Engineer: The target is the UPF0301 protein CMP75_04075 from a Flavobacteriales bacterium, possibly just one domain of it. Its sequence: MKLLKPHKGHLLISEPNMLDPNFKRSVILLTNHNEIESVGFILNQPTKVGINDLIDDFPSFDAPVYIGGPVQKETLHFIHSMGDLIDGSIHVGENLYWSGNFQTLMKLVTEKKIFSSQIRFFVGYSGWGAGQLERELEEQSWIIAPGNSEIALRQHNQKLWKNFISQMDKEYAIWANMPEDPSLN

The starting design is a 67-residue minibinder: MRRREEVFFNFRGREYEALFSDLGFQVIQDADRIYLVSYNRRTGRVRIFDLDGRLLGDQRPDRVRRR

Predicted starting complex, target first:
Amino acid sequence: MKLLKPHKGHLLISEPNMLDPNFKRSVILLTNHNEIESVGFILNQPTKVGINDLIDDFPSFDAPVYIGGPVQKETLHFIHSMGDLIDGSIHVGENLYWSGNFQTLMKLVTEKKIFSSQIRFFVGYSGWGAGQLERELEEQSWIIAPGNSEIALRQHNQKLWKNFISQMDKEYAIWANMPEDPSLN
Amino acid sequence: MRRREEVFFNFRGREYEALFSDLGFQVIQDADRIYLVSYNRRTGRVRIFDLDGRLLGDQRPDRVRRR
């Protein structure tokens, strides 16, 4: 792969024969990657359960929760494009942030200063320990692609995995055939 | 200190023990089925949703224990 080292803000696209049922046909945004751990969120496992269905004290806000991964499923996480408006946010890519002060978020929701297109909620996360993601990349379990806020916050993502895989298959097939088929001139 | 309740409830013939923190939600799983669960501290009720947002249960727990 051209992106040989994973980095926060990258996407991990599961290979088509992935055996782990948690990650079959998944696209994961990495929000942290260092020598000790990697943390990510599955972008294409929405539920139709709203944030207000799960959290009684959260201000009225019409946004679904996503399954972010199998680790600590009782924890809530979020990514957003609000930047410094949510203090304590971690920059992970172009116009893309992870976490931040939850009270600030609730205030912005109450004041109607944030829209559902600018934020994504996850229950649980995807986690890798030291060296684990690198080993899974060596085993070709994941394809790395660049990410951004548009991909990460895309509301209609049921075909996200298929679109990435189909694009890669086309490019691979085109490259594999171009030197041997002059009729493609 | 954060509020924590250990909530015991029966759902579709299975008994569940779930720990709820300040946000009052949990995820339970039965084989390949995933349910999202909320515990409303004001009403004392447990609500159980499938991933399609259907409310499958709205019930009082069998027991609640503070942690």

What is the site like?

Analyst: It combines the target's nonpolar V49, L54, I55, L76, F102 and V123 with polar and charged residues, including T47, K48, D53, D56, K73 and E74. All structures and binding outcomes here are computed, with no experiment behind them.

Engineer: The start is the current lead, and all swaps are in the binder. Take L23->D + L36->A. L23 rests against the target's I55, L76 and F102, and L36 against its T47, V49 and L54. Better or worse?

Analyst: Far worse, by prediction, with no reliable pose. Putting a charge beside one nonpolar patch while shortening the side chain on another probably costs packing.

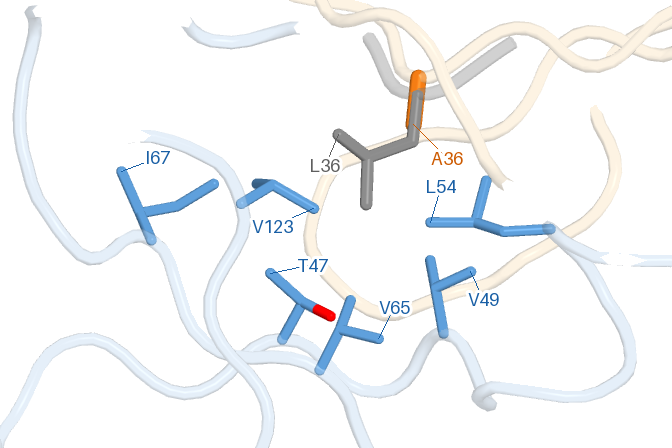
L36->A laid onto the lead's pose near the target's T47, V49 and L54, with the old side chain gray, the new one orange and target residues blue. The close-ups each come from a single predicted structure, whose polar contacts are dashed; the discussion ignores those that don't recur across predictions.

Engineer: Does F25->Y + R47->A enhance binding? Strand residue F25 touches the target's L54, I55, E74, T75, L76 and V123. R47 hydrogen-bonds to the target's D53 backbone and pairs with its D56.

Analyst: No, predicted binding drops sharply, and the placement is uncertain. Alanine cannot make arginine's salt bridge, and tyrosine's hydroxyl may fit poorly.

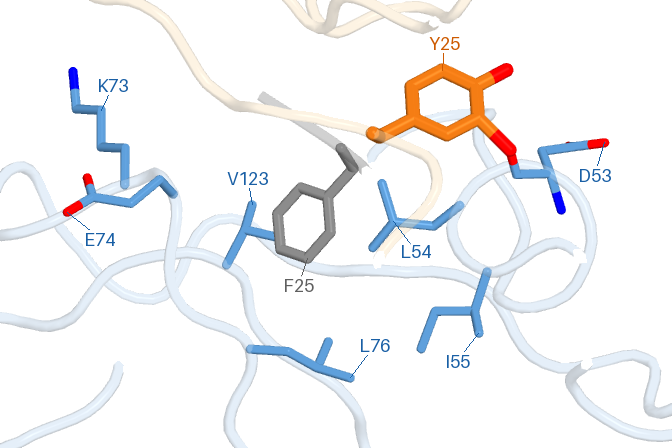
F25->Y among the target's L54, I55, E74, L76 and V123.

Engineer: Is L51->G + G53->S a worse binder? Loop residue L51 meets the target's T47 and bonds backbone to backbone with its K48. The binder's G53 grazes K48 and V49.

Analyst: Yes, much worse in the model, which finds no dependable pose. Moving glycine from one loop position to another may disturb that backbone pairing.

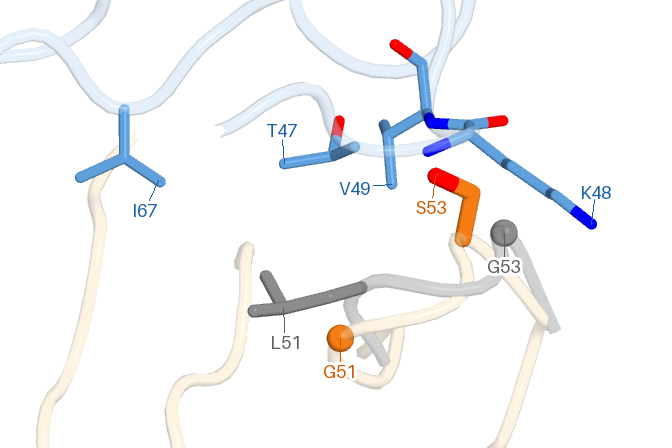
L51->G + G53->S laid onto the lead's pose by the target's T47, K48, V49 and I67.

Engineer: Characterise F25->S + L36->Y. Both old residues lie against the target's L54.

Analyst: Predicted binding is severely impaired, with no trustworthy pose. Serine offers little nonpolar surface, and tyrosine may crowd the space leucine fills.

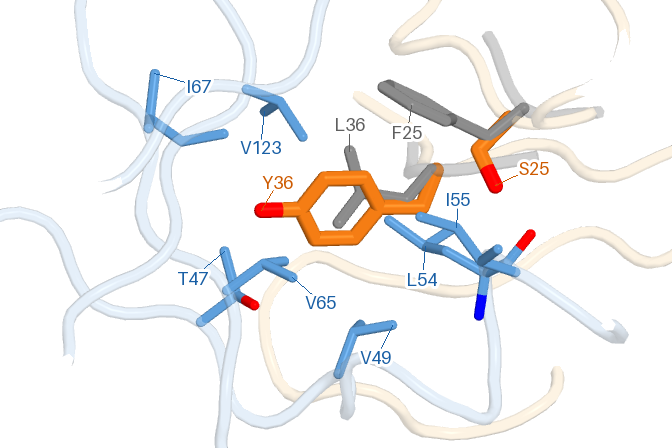
F25->S + L36->Y laid onto the lead's pose near the target's V49, L54, I55 and V123.

Engineer: Does F25->L + I28->V sacrifice strength? F25 spans the target's L54, I55 and V123, while strand residue I28 has no lasting target contact.

Analyst: Yes, a great deal of predicted strength goes, and no pose is convincing. Both swaps stay nonpolar, so the cause is unclear; I28 might support the binder's own fold.

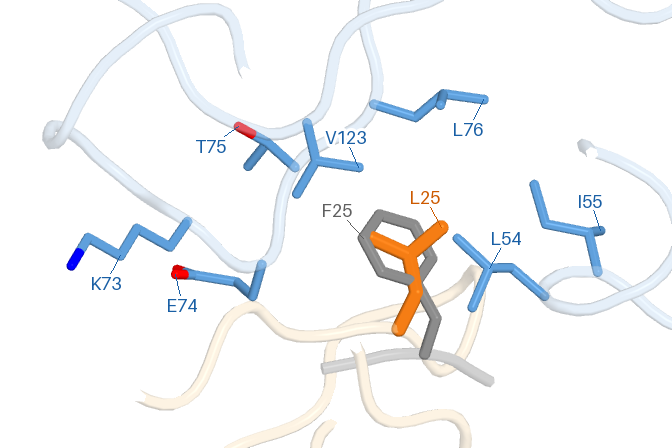
F25->L beside the target's L54, I55, L76 and V123.

Engineer: Would F25->Q + L51->Y bind better or worse? These replace the ring by the target's L54 and the leucine by its T47.

Analyst: Far worse, the model says. Q25 keeps the target's L54 and V123 and bonds to its E74 backbone, but loses I55, T75 and L76. Y51 adds the target's Q45 and P46, with a backbone hydrogen bond to P46. The binder's R4 and S21 engage E74, while its Q29 releases K73. The new polar contacts apparently do not make up for the changes in fit.

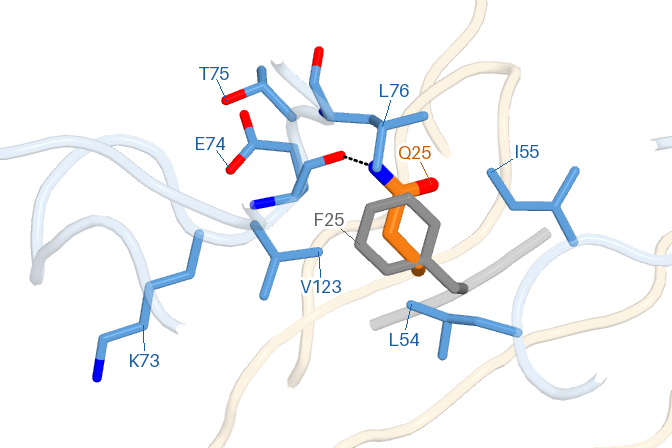
F25->Q near the target's L54, E74 and V123.

Engineer: Does Q26->M + V27->D enhance binding? On the strand, Q26 touches the target's E74, and V27 its K73 and V123.

Analyst: No, it greatly reduces predicted binding. M26 still meets E74. D27 forms a salt bridge with K73 but leaves V123, and the binder's Q29 loses its K73 bond. An exposed ion pair may be poor payment for nonpolar packing.

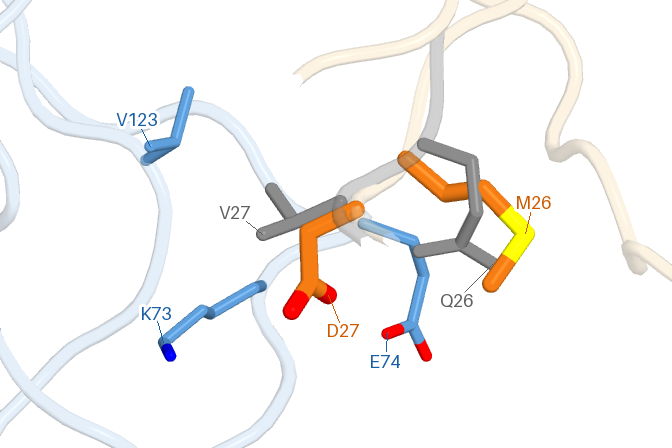
Q26->M + V27->D with the target's K73, E74 and V123.

Engineer: Is L36->G + G53->Y a worse binder? L36 covers the target's T47, V49 and L54, and G53 only brushes its K48 and V49.

Analyst: Yes, it is predicted to be far worse and has no settled pose. Glycine strips away packing and can destabilise a strand, while tyrosine may strain the loop.

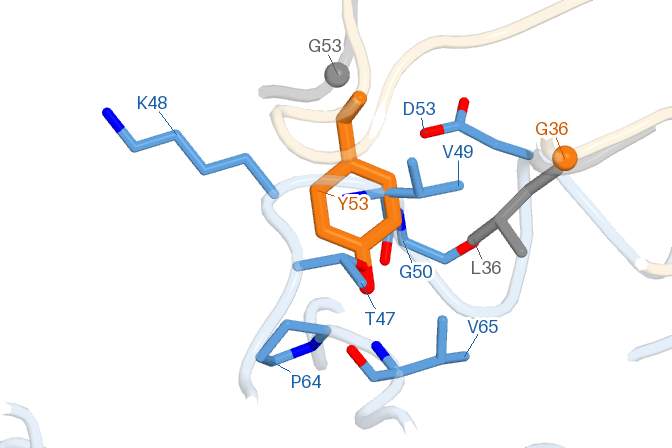
L36->G + G53->Y laid onto the lead's pose near the target's T47, K48, V49 and D53.

Engineer: Characterise L23->I + D52->N. Loop residue L23 contacts the target's I55, L76 and F102, and D52 skims its K48.

Analyst: Modelled binding is heavily impaired, with the pose in doubt. Isoleucine branches closer to the backbone and may suit this loop badly, while asparagine removes a charge near K48.

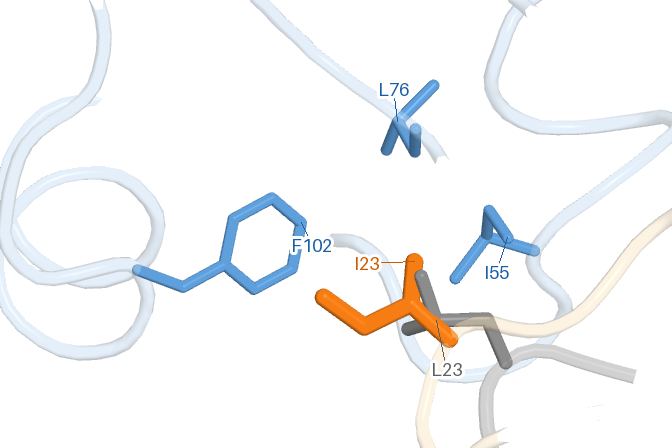
L23->I facing the target's I55, L76 and F102.

Engineer: Does R42->N + D50->Q sacrifice strength? Both are in loops, with R42 pairing with the target's D57 and D50 just reaching its V49.

Analyst: Yes, the predicted loss is large, and no pose stands out. Asparagine cannot supply the salt bridge, and D50 might help shape its loop.

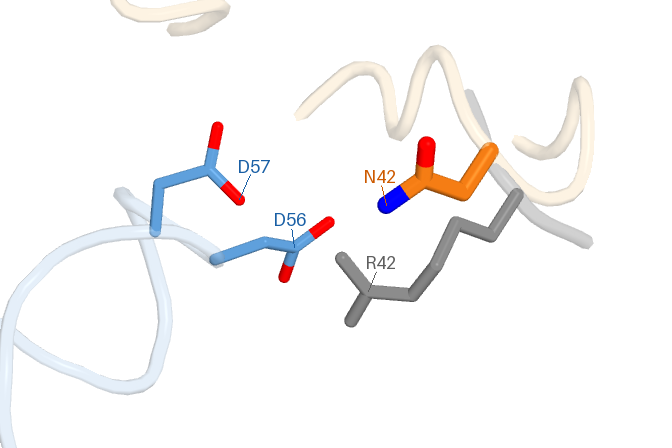
R42->N near the target's D56 and D57.

Engineer: Is L23->I + N40->H better or worse? L23 sits by the target's F102, and strand residue N40 hydrogen-bonds to its D56.

Analyst: Much worse, as predicted, without a credible pose. Histidine may not reproduce asparagine's bonding geometry. Both variants with I23 fare badly, but each has a second swap.

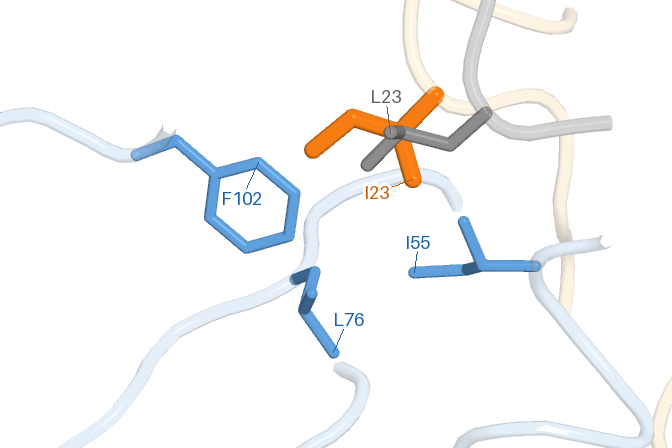
L23->I against the target's I55, L76 and F102.

Engineer: Does N40->Y + G53->Q enhance binding? N40 bonds to the target's D56, and G53 lies at the fringe by its K48 and V49.

Analyst: No, computed binding falls steeply, and the pose is unresolved. Tyrosine may be too bulky, or the loop may need glycine's backbone freedom.

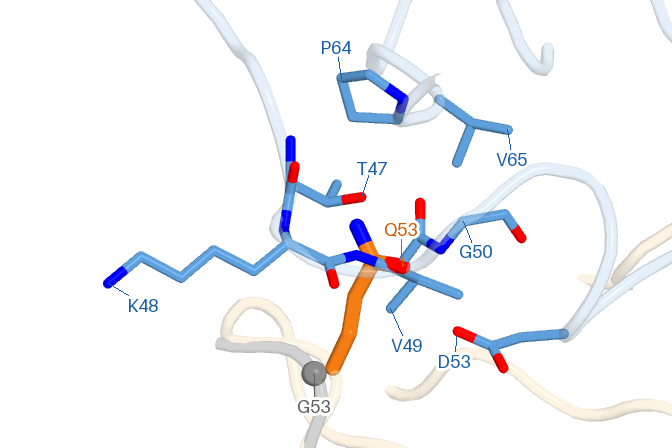
G53->Q laid onto the lead's pose near the target's K48, V49 and D53.

Engineer: Is N10->T + F25->V a worse binder? Strand residue N10 makes no regular target contact, while F25 reaches from the target's L54 across to E74 and L76.

Analyst: No, it is predicted to bind about the same, so the start remains the current lead. T10 stays clear of the target. V25 keeps the target's L54, I55 and V123 but gives up E74, T75 and L76. The binder's R4, L19 and S21 pick up E74, while Q29 loses K73. The ring seems dispensable, perhaps because valine suits a strand and other residues compensate.

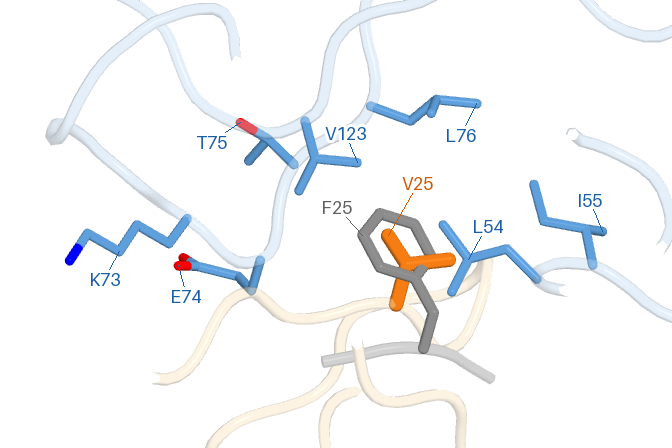
F25->V with the target's L54, I55, E74 and V123.

Engineer: Characterise L23->M + R42->V. L23 touches the target's I55, L76 and F102, and R42 is salt-bridged to its D57.

Analyst: Predicted binding is impaired. M23 holds I55 and F102 but not L76, and V42 has no stable contact. Either loss could account for it.

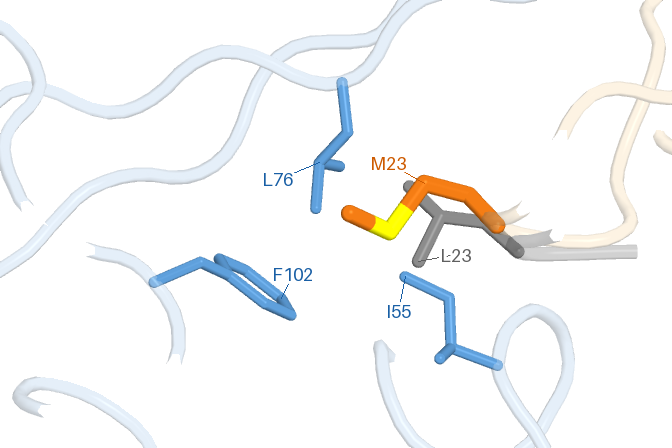
L23->M beside the target's I55, L76 and F102.

Engineer: Does F25->W + N40->H sacrifice strength? F25 nestles by the target's L54 and I55, and N40 bonds to its D56.

Analyst: Yes, the expected loss is large, and the model cannot place the binder reliably. Tryptophan may be oversized, though H40 also appears in an earlier poor variant.

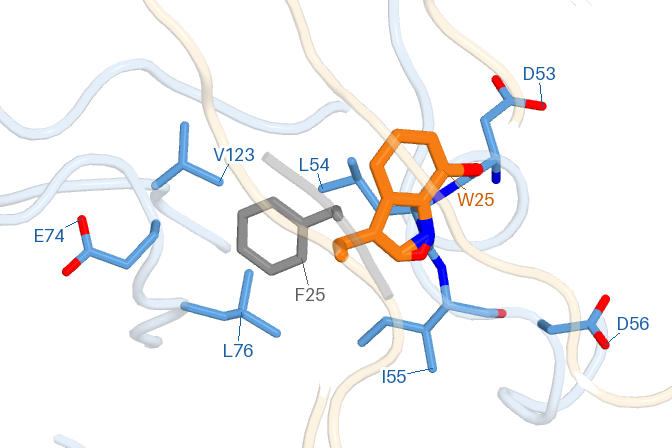
F25->W among the target's L54, I55, L76 and V123.

Engineer: Would I34->T + R47->I bind better or worse? Strand residue I34 has no consistent target contact, and R47 engages the target's D53 and D56.

Analyst: Far worse in the prediction, with no firm pose. Isoleucine cannot bond with that acidic stretch as arginine does, and threonine might weaken the binder's fold.

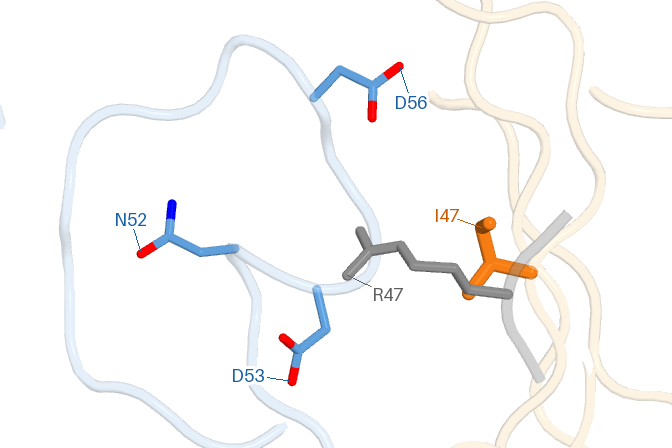
R47->I near the target's N52, D53 and D56.

Engineer: Does F25->V + F49->Y enhance binding? F25 covers the target's patch around L54, and the binder's strand residue F49 lies against the target's V49 and D53.

Analyst: Yes, predicted binding improves, and this becomes the current lead. V25 again meets L54, I55 and V123. Y49 keeps the old contacts, adds L54 and hydrogen-bonds to the D53 backbone. The binder's S21 bonds to the E74 backbone, and Q26 gains K73 as Q29 lets go. Since V25 is about neutral alongside T10, tyrosine is the likelier contributor, adding a polar anchor while keeping the ring, though it is never tried alone.

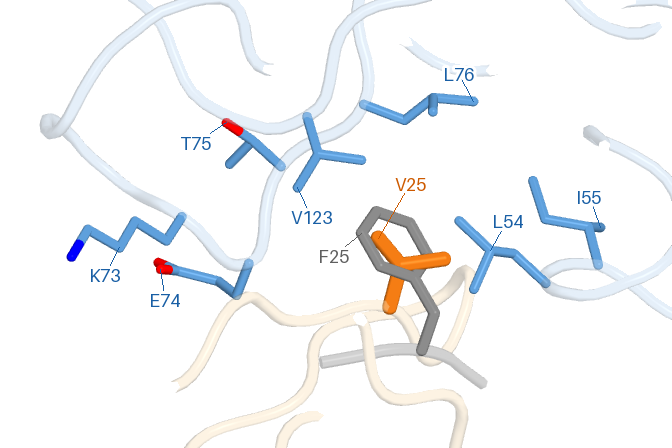
F25->V by the target's L54, I55 and V123.

Engineer: Is that design a worse binder after L23->K + Q26->N? L23 contacts the target's I55, L76 and F102. Q26 now touches its K73 and E74 and bonds to the E74 backbone.

Analyst: No, it is predicted to bind better, and both swaps carry forward. K23 keeps leucine's partners, plausibly using its long carbon chain while its charge reaches water. N26 retains K73 and E74 without the hydrogen bond, and V25 loses I55. These contacts do not explain the gain.

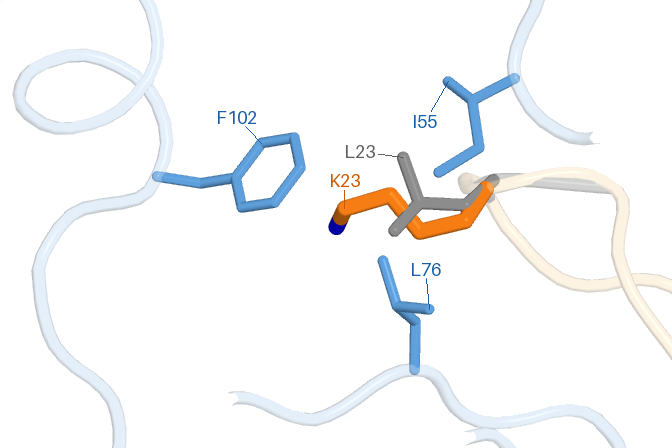
L23->K with the target's I55, L76 and F102.

Engineer: Which design is best overall?

Analyst: That one, carrying L23->K + F25->V + Q26->N + F49->Y. It has a confidently modelled interface and is predicted to bind far better than the start. Its sequence: MRRREEVFFNFRGREYEALFSDKGVNVIQDADRIYLVSYNRRTGRVRIYDLDGRLLGDQRPDRVRRR

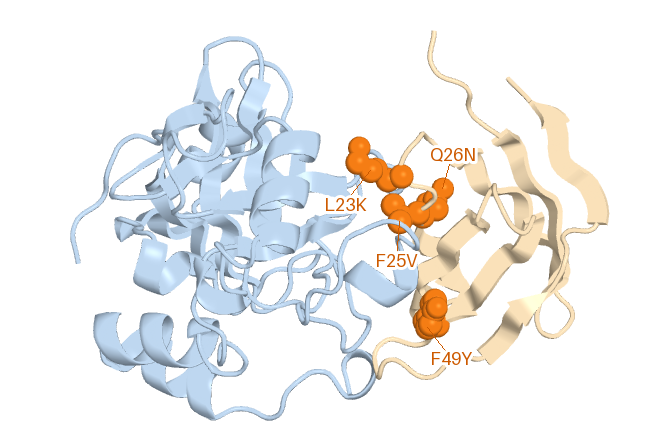
The final complex, with the target pale blue, the binder pale orange and side chains that differ from the start as orange spheres.

Engineer: So what does this target want from a binder?

Analyst: The predictions favor nonpolar packing edged with backbone hydrogen bonds. The target's L54 is central, met by the binder's V25, L36, S38 and Y49. A compact valine suffices at 25, and position 49 suits a ring that can also bond to the target's D53 backbone. Leucine or lysine at 23 covers the target's I55, L76 and F102, and valine at 27 reaches its V123. Around the rim, the binder's L51 pairs with the K48 backbone, S21 bonds to the E74 backbone, N26 lies against K73 and E74, and R42 pairs with an aspartate, now D56.

Because the swaps come in pairs, the cautions are tentative. The predictions favor keeping leucine at 36 and 51, asparagine at 40, arginine at 42 and 47, and glycine at 53. They argue against aspartate at 23 or 27, isoleucine at 23, and polar or bulkier replacements for the phenylalanine at 25, where even leucine appears only in a poor variant.